How does a nanobody grip a surface where acidic and basic side chains sit among small hydrophobic patches? Burying a charge costs hydration, so a binder has to offer polar partners while still fitting the nonpolar ground between them. The target here was an ArnR1-like winged helix-turn-helix domain-containing protein from Nitrososphaera viennensis, possibly just one domain of it.

Target sequence: MFHSSDAMSSPETRIGYLARVMKVLIENDGITVTNLAMLSRTNHKRCNVLLARLEQRGFVKIRTKGKRRYVILTERGTTFARRVVEVSQLQFWLCA

Starting nanobody: EVQLVESGGGLVQAGGSLRLSCVASGIESLSPHMAWYRQPPGNERDWVATINSVVELYADSVKGRFTVSRDNAKNTLYLQMNSLEPEDTATYYCWDRKKMIWGQGTLVTVSS

Computed backbone of the complex, before any changes:
């Protein structure tokens, strides 16, 4: 769920949010869901919604080991993540 | 040019074991994040296992039977496959996440 207060004070697009999460995944091998949410400056609920969609598309694998849930970018997910970050950068340049 | 080379595939009867290896050619080291994928005949490439500096993770279909490991001194990635089933028949590929490169594949055929 997108919150209107975030849009008013920080007009980040949906692609901007996705790109922020993708960048953390690219840069942080073996990250837990908790650390992904923290580093992406989002919450567990919003992060889990996105992760479920990514897993459904084969872009990530989410597996529990011990008490922690880990997120792994697949090969397809790594390609997707890099493209998303590129699109976000182009949108910035075009809209700035 | 860096290439990944898989080996250790072959024909094995159900219940048997194989150990696959993956090495990088040249002077390059394998990246910290490596994965095994497999492509069954007539199907798409499926994720099997991932190893990185933190964890080893497995597809549900192979958990408990397959073990991914690495030997950094030998610059080699391994997949130990035990209790093989005919459904494990596939070409197995290693994948280096940082370099974004695939190996050529090694065929595993499991007969009943």
């Amino acid at each position: 769920m997108f919150h209107s207060s975030d849009a008013m004070s920080s007009p980040e697009t949906r692609i901007g949010y996705l790109a922020r999460v993708m960048k953390v995944l690219i840069e942080n091998d073996g990250i837990t869901v908790t650390n992904l949410a923290m580093l992406s400056r989002t919450n567990h609920k919003r992060c889990n919604v996105l992760l479920a969609r990514l897993e459904q598309r084969g872009f990530v694998k989410i597996r529990t080991k011990g008490k922690r849930r880990y997120v792994i970018l697949t090969e397809r997910g790594t390609t997707f993540a890099r493209r998303v970050v590129e699109v976000s950068q182009l949108q910035f340049w075009l809209c700035a | 040019e860096v290439q990944l080379v898989e080996s250790g595939g072959g024909l094995v009867q159900a219940g048997g074991s194989l150990r696959l290896s993956c090495v990088a050619s040249g002077i390059e080291s394998l990246s910290p994040h490596m994965a095994w994928y497999r492509q069954p005949p007539g199907n798409e490439r499926d994720w099997v296992a991932t190893i990185n500096s933190v964890v080893e993770l497995y597809a549900d279909s192979v958990k408990g039977r397959f073990t991914v490991s690495r030997d950094n001194a030998k610059n080699t990635l391994y997949l130990q496959m035990n209790s093989l089933e005919p459904e494990d028949t596939a070409t197995y590929y290693c994948w280096d996440r940082k370099k974004m490169i695939w190996g050529q594949g090694t065929l595993v055929t499991v007969s009943s």

Every structure and every verdict on binding came from prediction, with nothing measured. Numbering runs sequentially along each chain, without an antibody scheme. Each candidate was made from, and compared with, the best design so far, which I call the template.

The first edit was M100E in CDR3, where the binder's Met100 lay against the target's helical residues Thr78 and Arg82. In summary, it was a predicted improvement, and it became the template. Glu100 formed a salt bridge with Arg82, probably a better use of that positive charge than nonpolar contact alone.

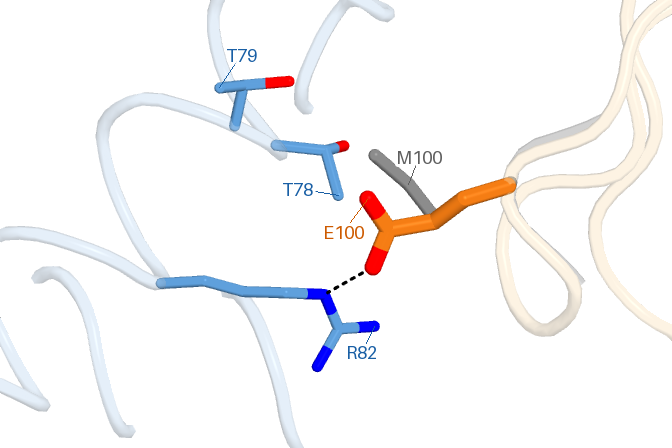
M100E beside Thr78, Thr79 and Arg82, with the old side chain gray, the new one orange and target residues blue. The close-ups each come from a single predicted structure, whose polar contacts are dashed; the text counts only contacts that most of the models share.

V54Q and W95L came next. In CDR2, Val54 touched the target's Gly30 and Tyr70, while CDR3's Trp95 covered its Thr74, Glu75 and Thr78. The pair was a large loss for predicted binding. Neither replacement held a contact, and the pose shifted. Leucine may be too small to replace the broad indole ring, though either edit could be responsible.

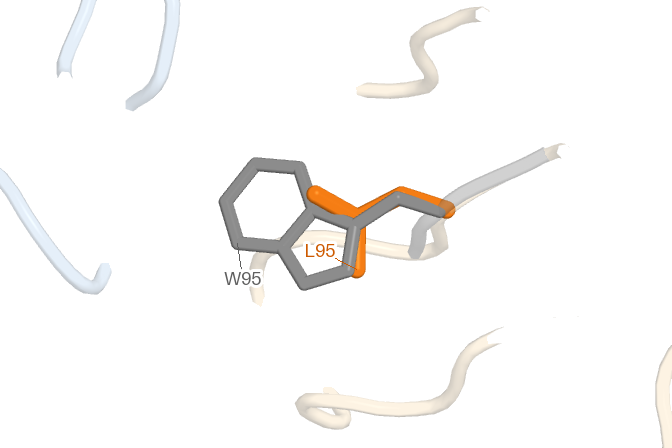
W95L, with the old binder laid onto the new pose and no target residue close enough to draw.

S53P changed a CDR2 serine that hydrogen-bonded to the target's loop residue Asp29, including through the backbone. The prediction was that it weakened binding. Pro53 had no lasting contact, and proline has neither a hydroxyl nor a backbone NH to donate, a likely cost here.

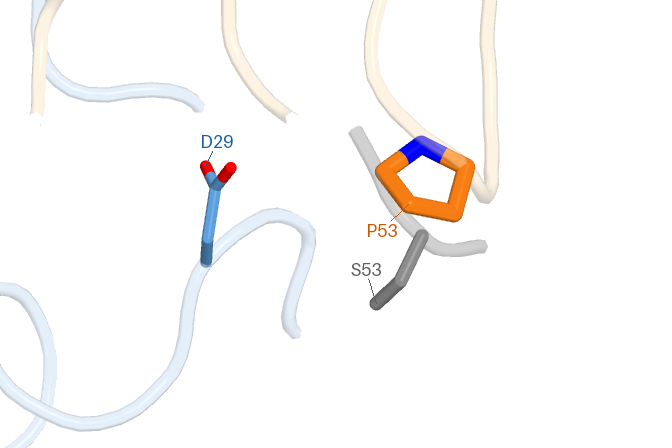
S53P beside the target's Asp29.

H33T was paired with K99R. CDR1's His33 hydrogen-bonded to the target's Asp29 and touched Ile72, whereas CDR3's Lys99 had no regular partner. This variant was predicted to enhance affinity and became the template. Thr33 kept the Asp29 bond, Arg99 remained unengaged, and the binder's Asn52 lost its bond to Asp29. These contacts do not explain the gain or assign it to either edit.

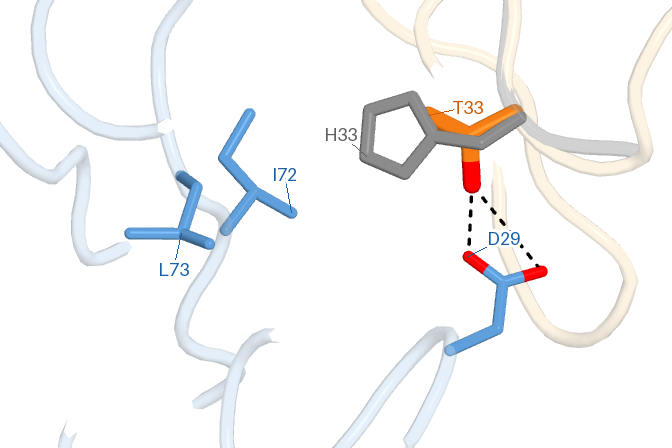
H33T with the target's Asp29, Ile72 and Leu73.

V54E on its own replaced the valine resting against the target's Gly30 and Tyr70. The computed result was a large setback. Glu54 only grazed Tyr70, suggesting that in this version of the loop, glutamate could not supply valine's close fit.

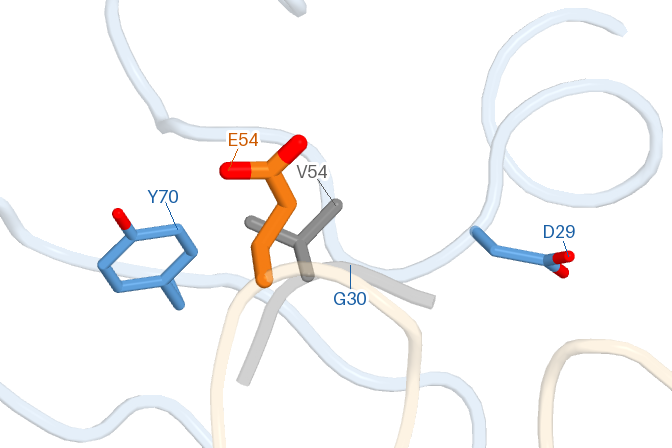
V54E near the target's Asp29, Gly30 and Tyr70.

The next candidate combined S53P and V54E, replacing both the serine bonded to the target's Asp29 and the valine against Gly30 and Tyr70. It was binding-neutral in the prediction, and the template stayed. Pro53 now rested on Asp29, as did the binder's Pro32, and Glu54 reached Gly30 and Tyr70. Each edit had hurt separately, so proline may have reshaped the loop to accommodate glutamate.

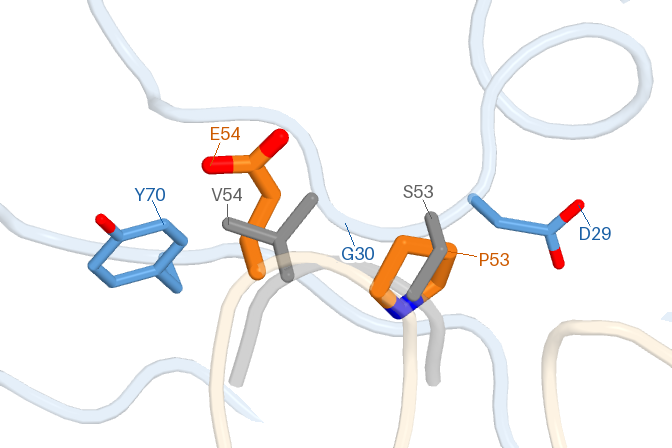
S53P and V54E with the target's Asp29, Gly30 and Tyr70.

P32R, Y58M and R97K touched all three CDRs. Pro32 had brushed the target's Asp29, Tyr58's backbone bonded to Arg63, and Arg97 bonded to the backbones of Leu25 and Ile26. The model's guess was that they greatly weakened binding. Arg32 found no partner and Met58 scarcely met Arg63. Lys97 kept the Leu25 bond and formed a salt bridge with Asp29, but the Ile26 bond and Thr33's bond to Asp29 disappeared. The new charge pair apparently could not cover the losses.

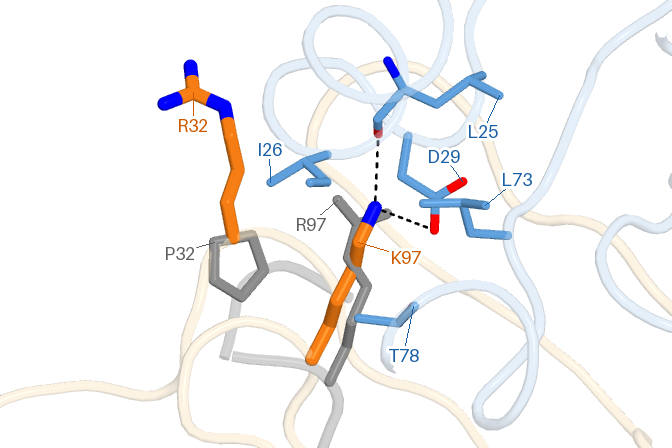
R97K and P32R with the target's Leu25, Ile26, Asp29, Leu73 and Thr78.

V54N and W95N put amides where valine had met the target's Gly30 and Tyr70, and tryptophan its Thr74, Glu75 and Thr78. This variant was predicted to lower affinity sharply. Neither asparagine engaged the target. The binder's Tyr37 moved its hydrogen bond from the backbone of Glu75 to that of Leu73, and its Arg45 paired with Glu75, hinting that the framework resettled without the large ring.

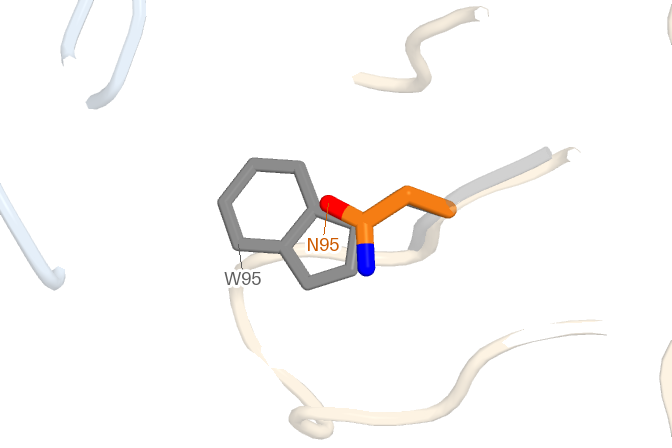
W95N, with the old binder laid onto the new pose and no target residue within drawing range.

T33H and E100F replaced the threonine bonded to the target's Asp29 and the glutamate that touched Thr78 and paired with Arg82. Overall, this was a major predicted setback. His33 still bonded to Asp29, and Phe100 spread over Glu75, Thr78 and Arg82. The missing salt bridge is a plausible cause, although restoring histidine may also have mattered.

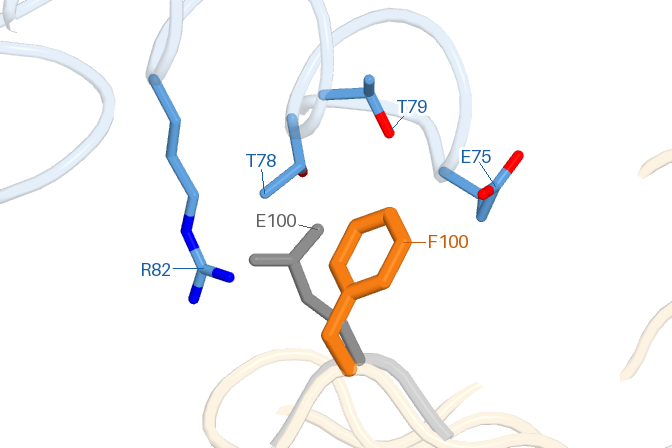
E100F with the target's Glu75, Thr78, Thr79 and Arg82.

Y58D and E100R altered the residue whose backbone bonded to the target's Arg63 and the one paired with Arg82. Together they were a heavy loss for modelled binding. Asp58 retained the backbone bond, but the binder's Asp60 lost its salt bridge with Arg63. Arg100 placed a positive charge next to Arg82, probably turning attraction into repulsion.

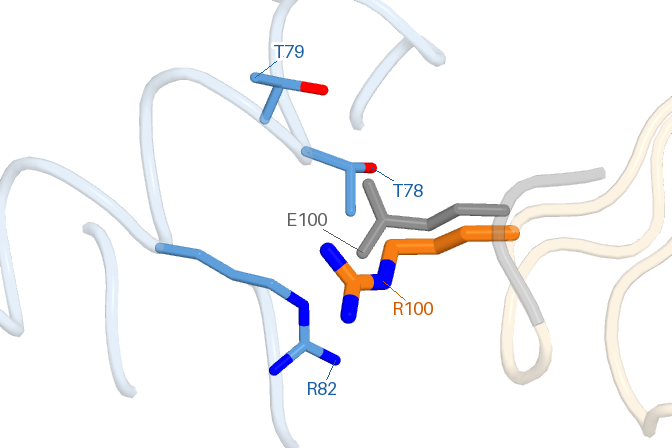
E100R with the target's Thr78, Thr79 and Arg82.

S53T, L57P and Y58E all fell in CDR2, where Ser53 bonded to the target's Asp29, Leu57 leaned on Arg63 and Tyr58's backbone bonded to Arg63. The prediction was much weaker binding. The nanobody could not be placed reliably, leaving no contacts to interpret. Proline might have distorted the backbone facing the target's strand, but that is speculation.

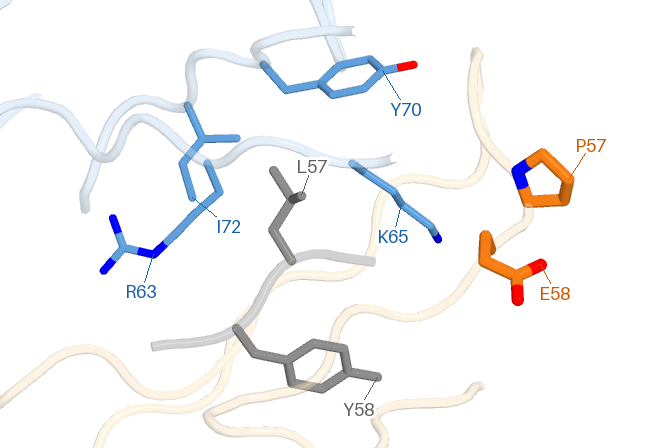
L57P and Y58E, laid onto the earlier design's pose, with the target's Arg63, Lys65, Tyr70 and Ile72.

S53N, V54A and K98R replaced the binder's contacts with Asp29, Gly30 and Tyr70, plus a CDR3 lysine at the fringe of the target's Arg82. The variant came out as affinity-lowering in the model. Asn53 and Ala54 both lost touch with the target, while Arg98 stayed peripheral, so I suspect the CDR2 edits.

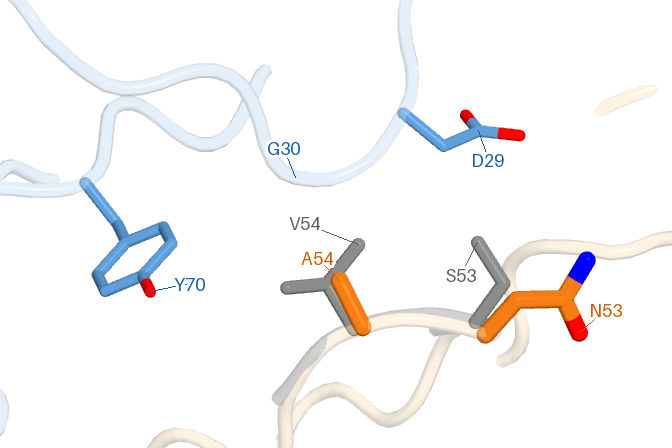
V54A and S53N near the target's Asp29, Gly30 and Tyr70.

S53W and V55D changed the serine at the target's Asp29 and a CDR2 valine lying against Lys65 and Tyr70. They amounted to a large predicted setback. Trp53 found no stable contact. Asp55 paired with Lys65, but the binder's Glu56 lost that same partner, and its Trp47 and Thr50 left Ile72. In effect, the salt bridge seems to have been relocated while nonpolar contact was lost.

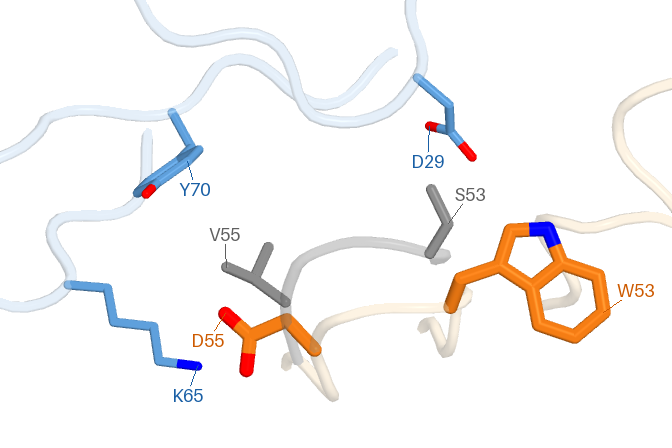
V55D and S53W with the target's Asp29, Lys65 and Tyr70.

S53R and W95I replaced the serine bonded to the target's Asp29 and the ring over Thr74, Glu75 and Thr78. This was a large loss for predicted binding. Neither newcomer held a contact, despite arginine's charge complementing Asp29. The binder's Tyr37 and Arg45 rearranged as they had with W95N, which points toward the missing tryptophan as a shared cause.

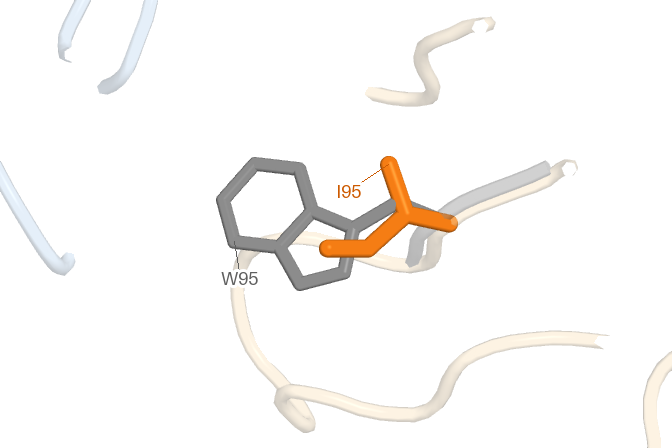
W95I, with the old binder laid onto the new pose and no target residue near enough to show.

N52G, S53I and L57S changed CDR2 residues that met the target's Asp29 (Asn52 and Ser53) and Arg63 (Leu57). Binding was expected to be far weaker. No trustworthy bound arrangement emerged. Disturbing the loop's hold on both sites at once may have been too much, but the edits cannot be separated.

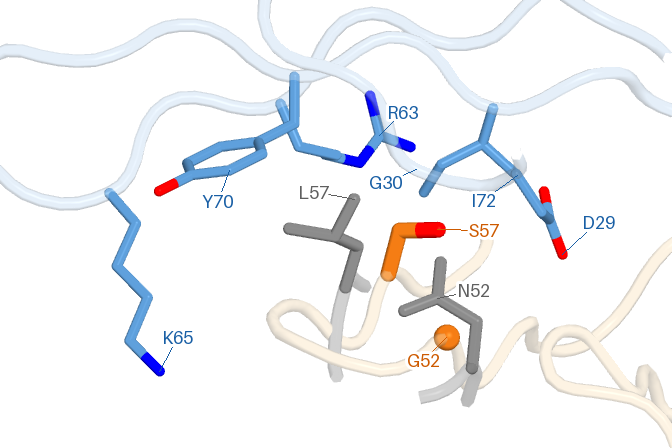
L57S and N52G with the target's Asp29, Gly30, Arg63, Lys65, Tyr70 and Ile72.

V54Q and K98V replaced the valine on the target's Gly30 and Tyr70 and the lysine skimming Arg82. This variant was predicted to reduce affinity greatly. Gln54 was unengaged and Val98 remained marginal. The binder's Arg97 also lost its bond to Leu25 and came near the like-charged Arg82, so trouble in either loop could account for the result.

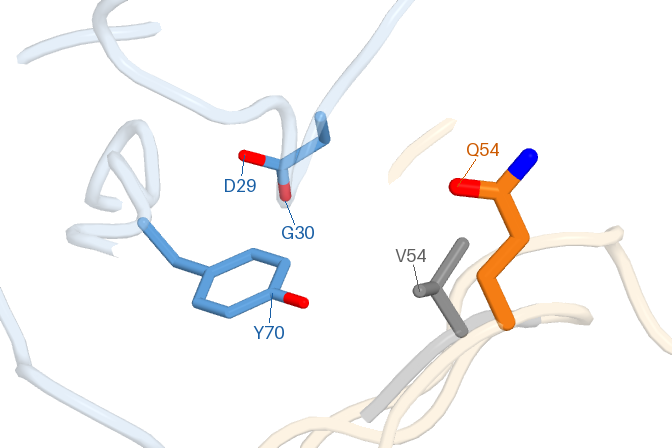
V54Q near the target's Asp29, Gly30 and Tyr70.

N52T, S53P and V54E rewrote the stretch where Asn52 and Ser53 met the target's Asp29, and Val54 met Gly30 and Tyr70. In sum, it was a predicted improvement and became the template. Thr52 nestled against Asp29 and Gly30, Pro53 lay on Asp29, and Leu57 gained contact with Ile72, while Glu54 only skimmed Tyr70. Since S53P with V54E had been neutral on the same template, N52T made the difference in this setting, perhaps because compact, branched threonine fitted the reshaped loop.

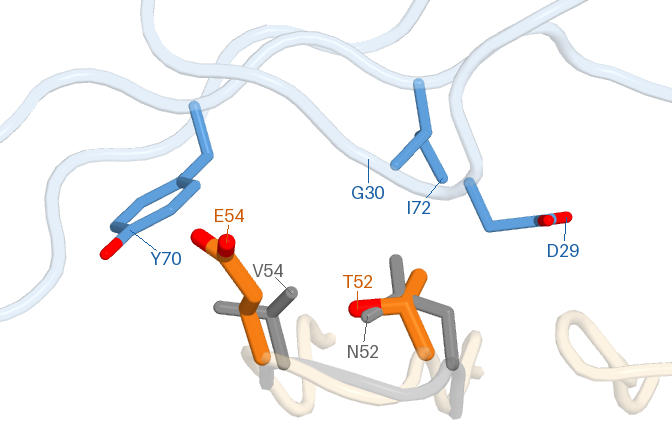
N52T and V54E with the target's Asp29, Gly30, Tyr70 and Ile72.

T33G removed the side chain that touched and hydrogen-bonded to the target's Asp29. It was a loss for computed binding, so the template stayed. Gly33 hardly reached Asp29, the binder's Tyr37 loosened against Glu75, and its Arg97 lost the Leu25 bond. Threonine probably both supplied a hydroxyl and helped seat the surrounding interface.

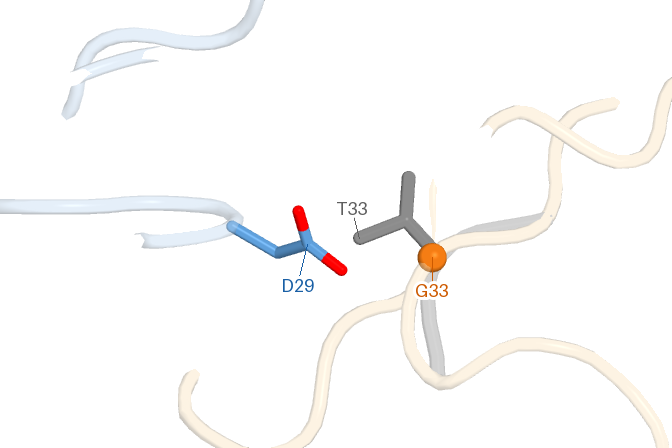
T33G beside the target's Asp29.

The best design overall carried H33T, N52T, S53P, V54E, K99R and M100E. It was predicted to bind far better than the start, with a confidently modelled interface.

Final nanobody: EVQLVESGGGLVQAGGSLRLSCVASGIESLSPTMAWYRQPPGNERDWVATITPEVELYADSVKGRFTVSRDNAKNTLYLQMNSLEPEDTATYYCWDRKREIWGQGTLVTVSS

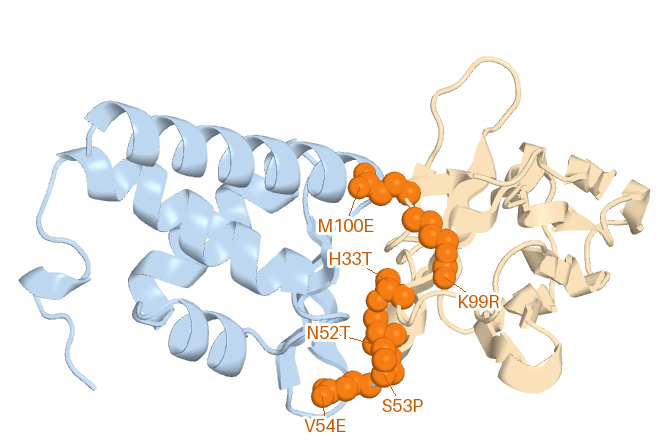
The final complex, with the target pale blue, the binder pale orange and side chains that differ from the start as orange spheres.

For this target, the predictions favor an acid at binder position 100 facing Arg82, and a small hydrogen-bond donor such as Thr33 facing Asp29. They favor keeping Trp95 over Thr74, Glu75 and Thr78, although it was never edited alone, and Arg97 reaching Asp29 and the backbones of Leu25 and Ile26. Along the target's strands, the preferred design kept the binder's Trp47, Thr50, Val55 and Leu57 for nonpolar contact, Glu56 and Asp60 as partners for Lys65 and Arg63, and Tyr58's backbone bond to Arg63.

Positions 52 to 54 are best treated as a unit, since Pro53 and Glu54 were unfavorable separately, tolerated together and part of a predicted gain with Thr52. The predictions argue against a positive charge at 100, smaller residues at 95, glycine at 33, bulky residues at 53, and new salt bridges that come at the expense of existing contacts.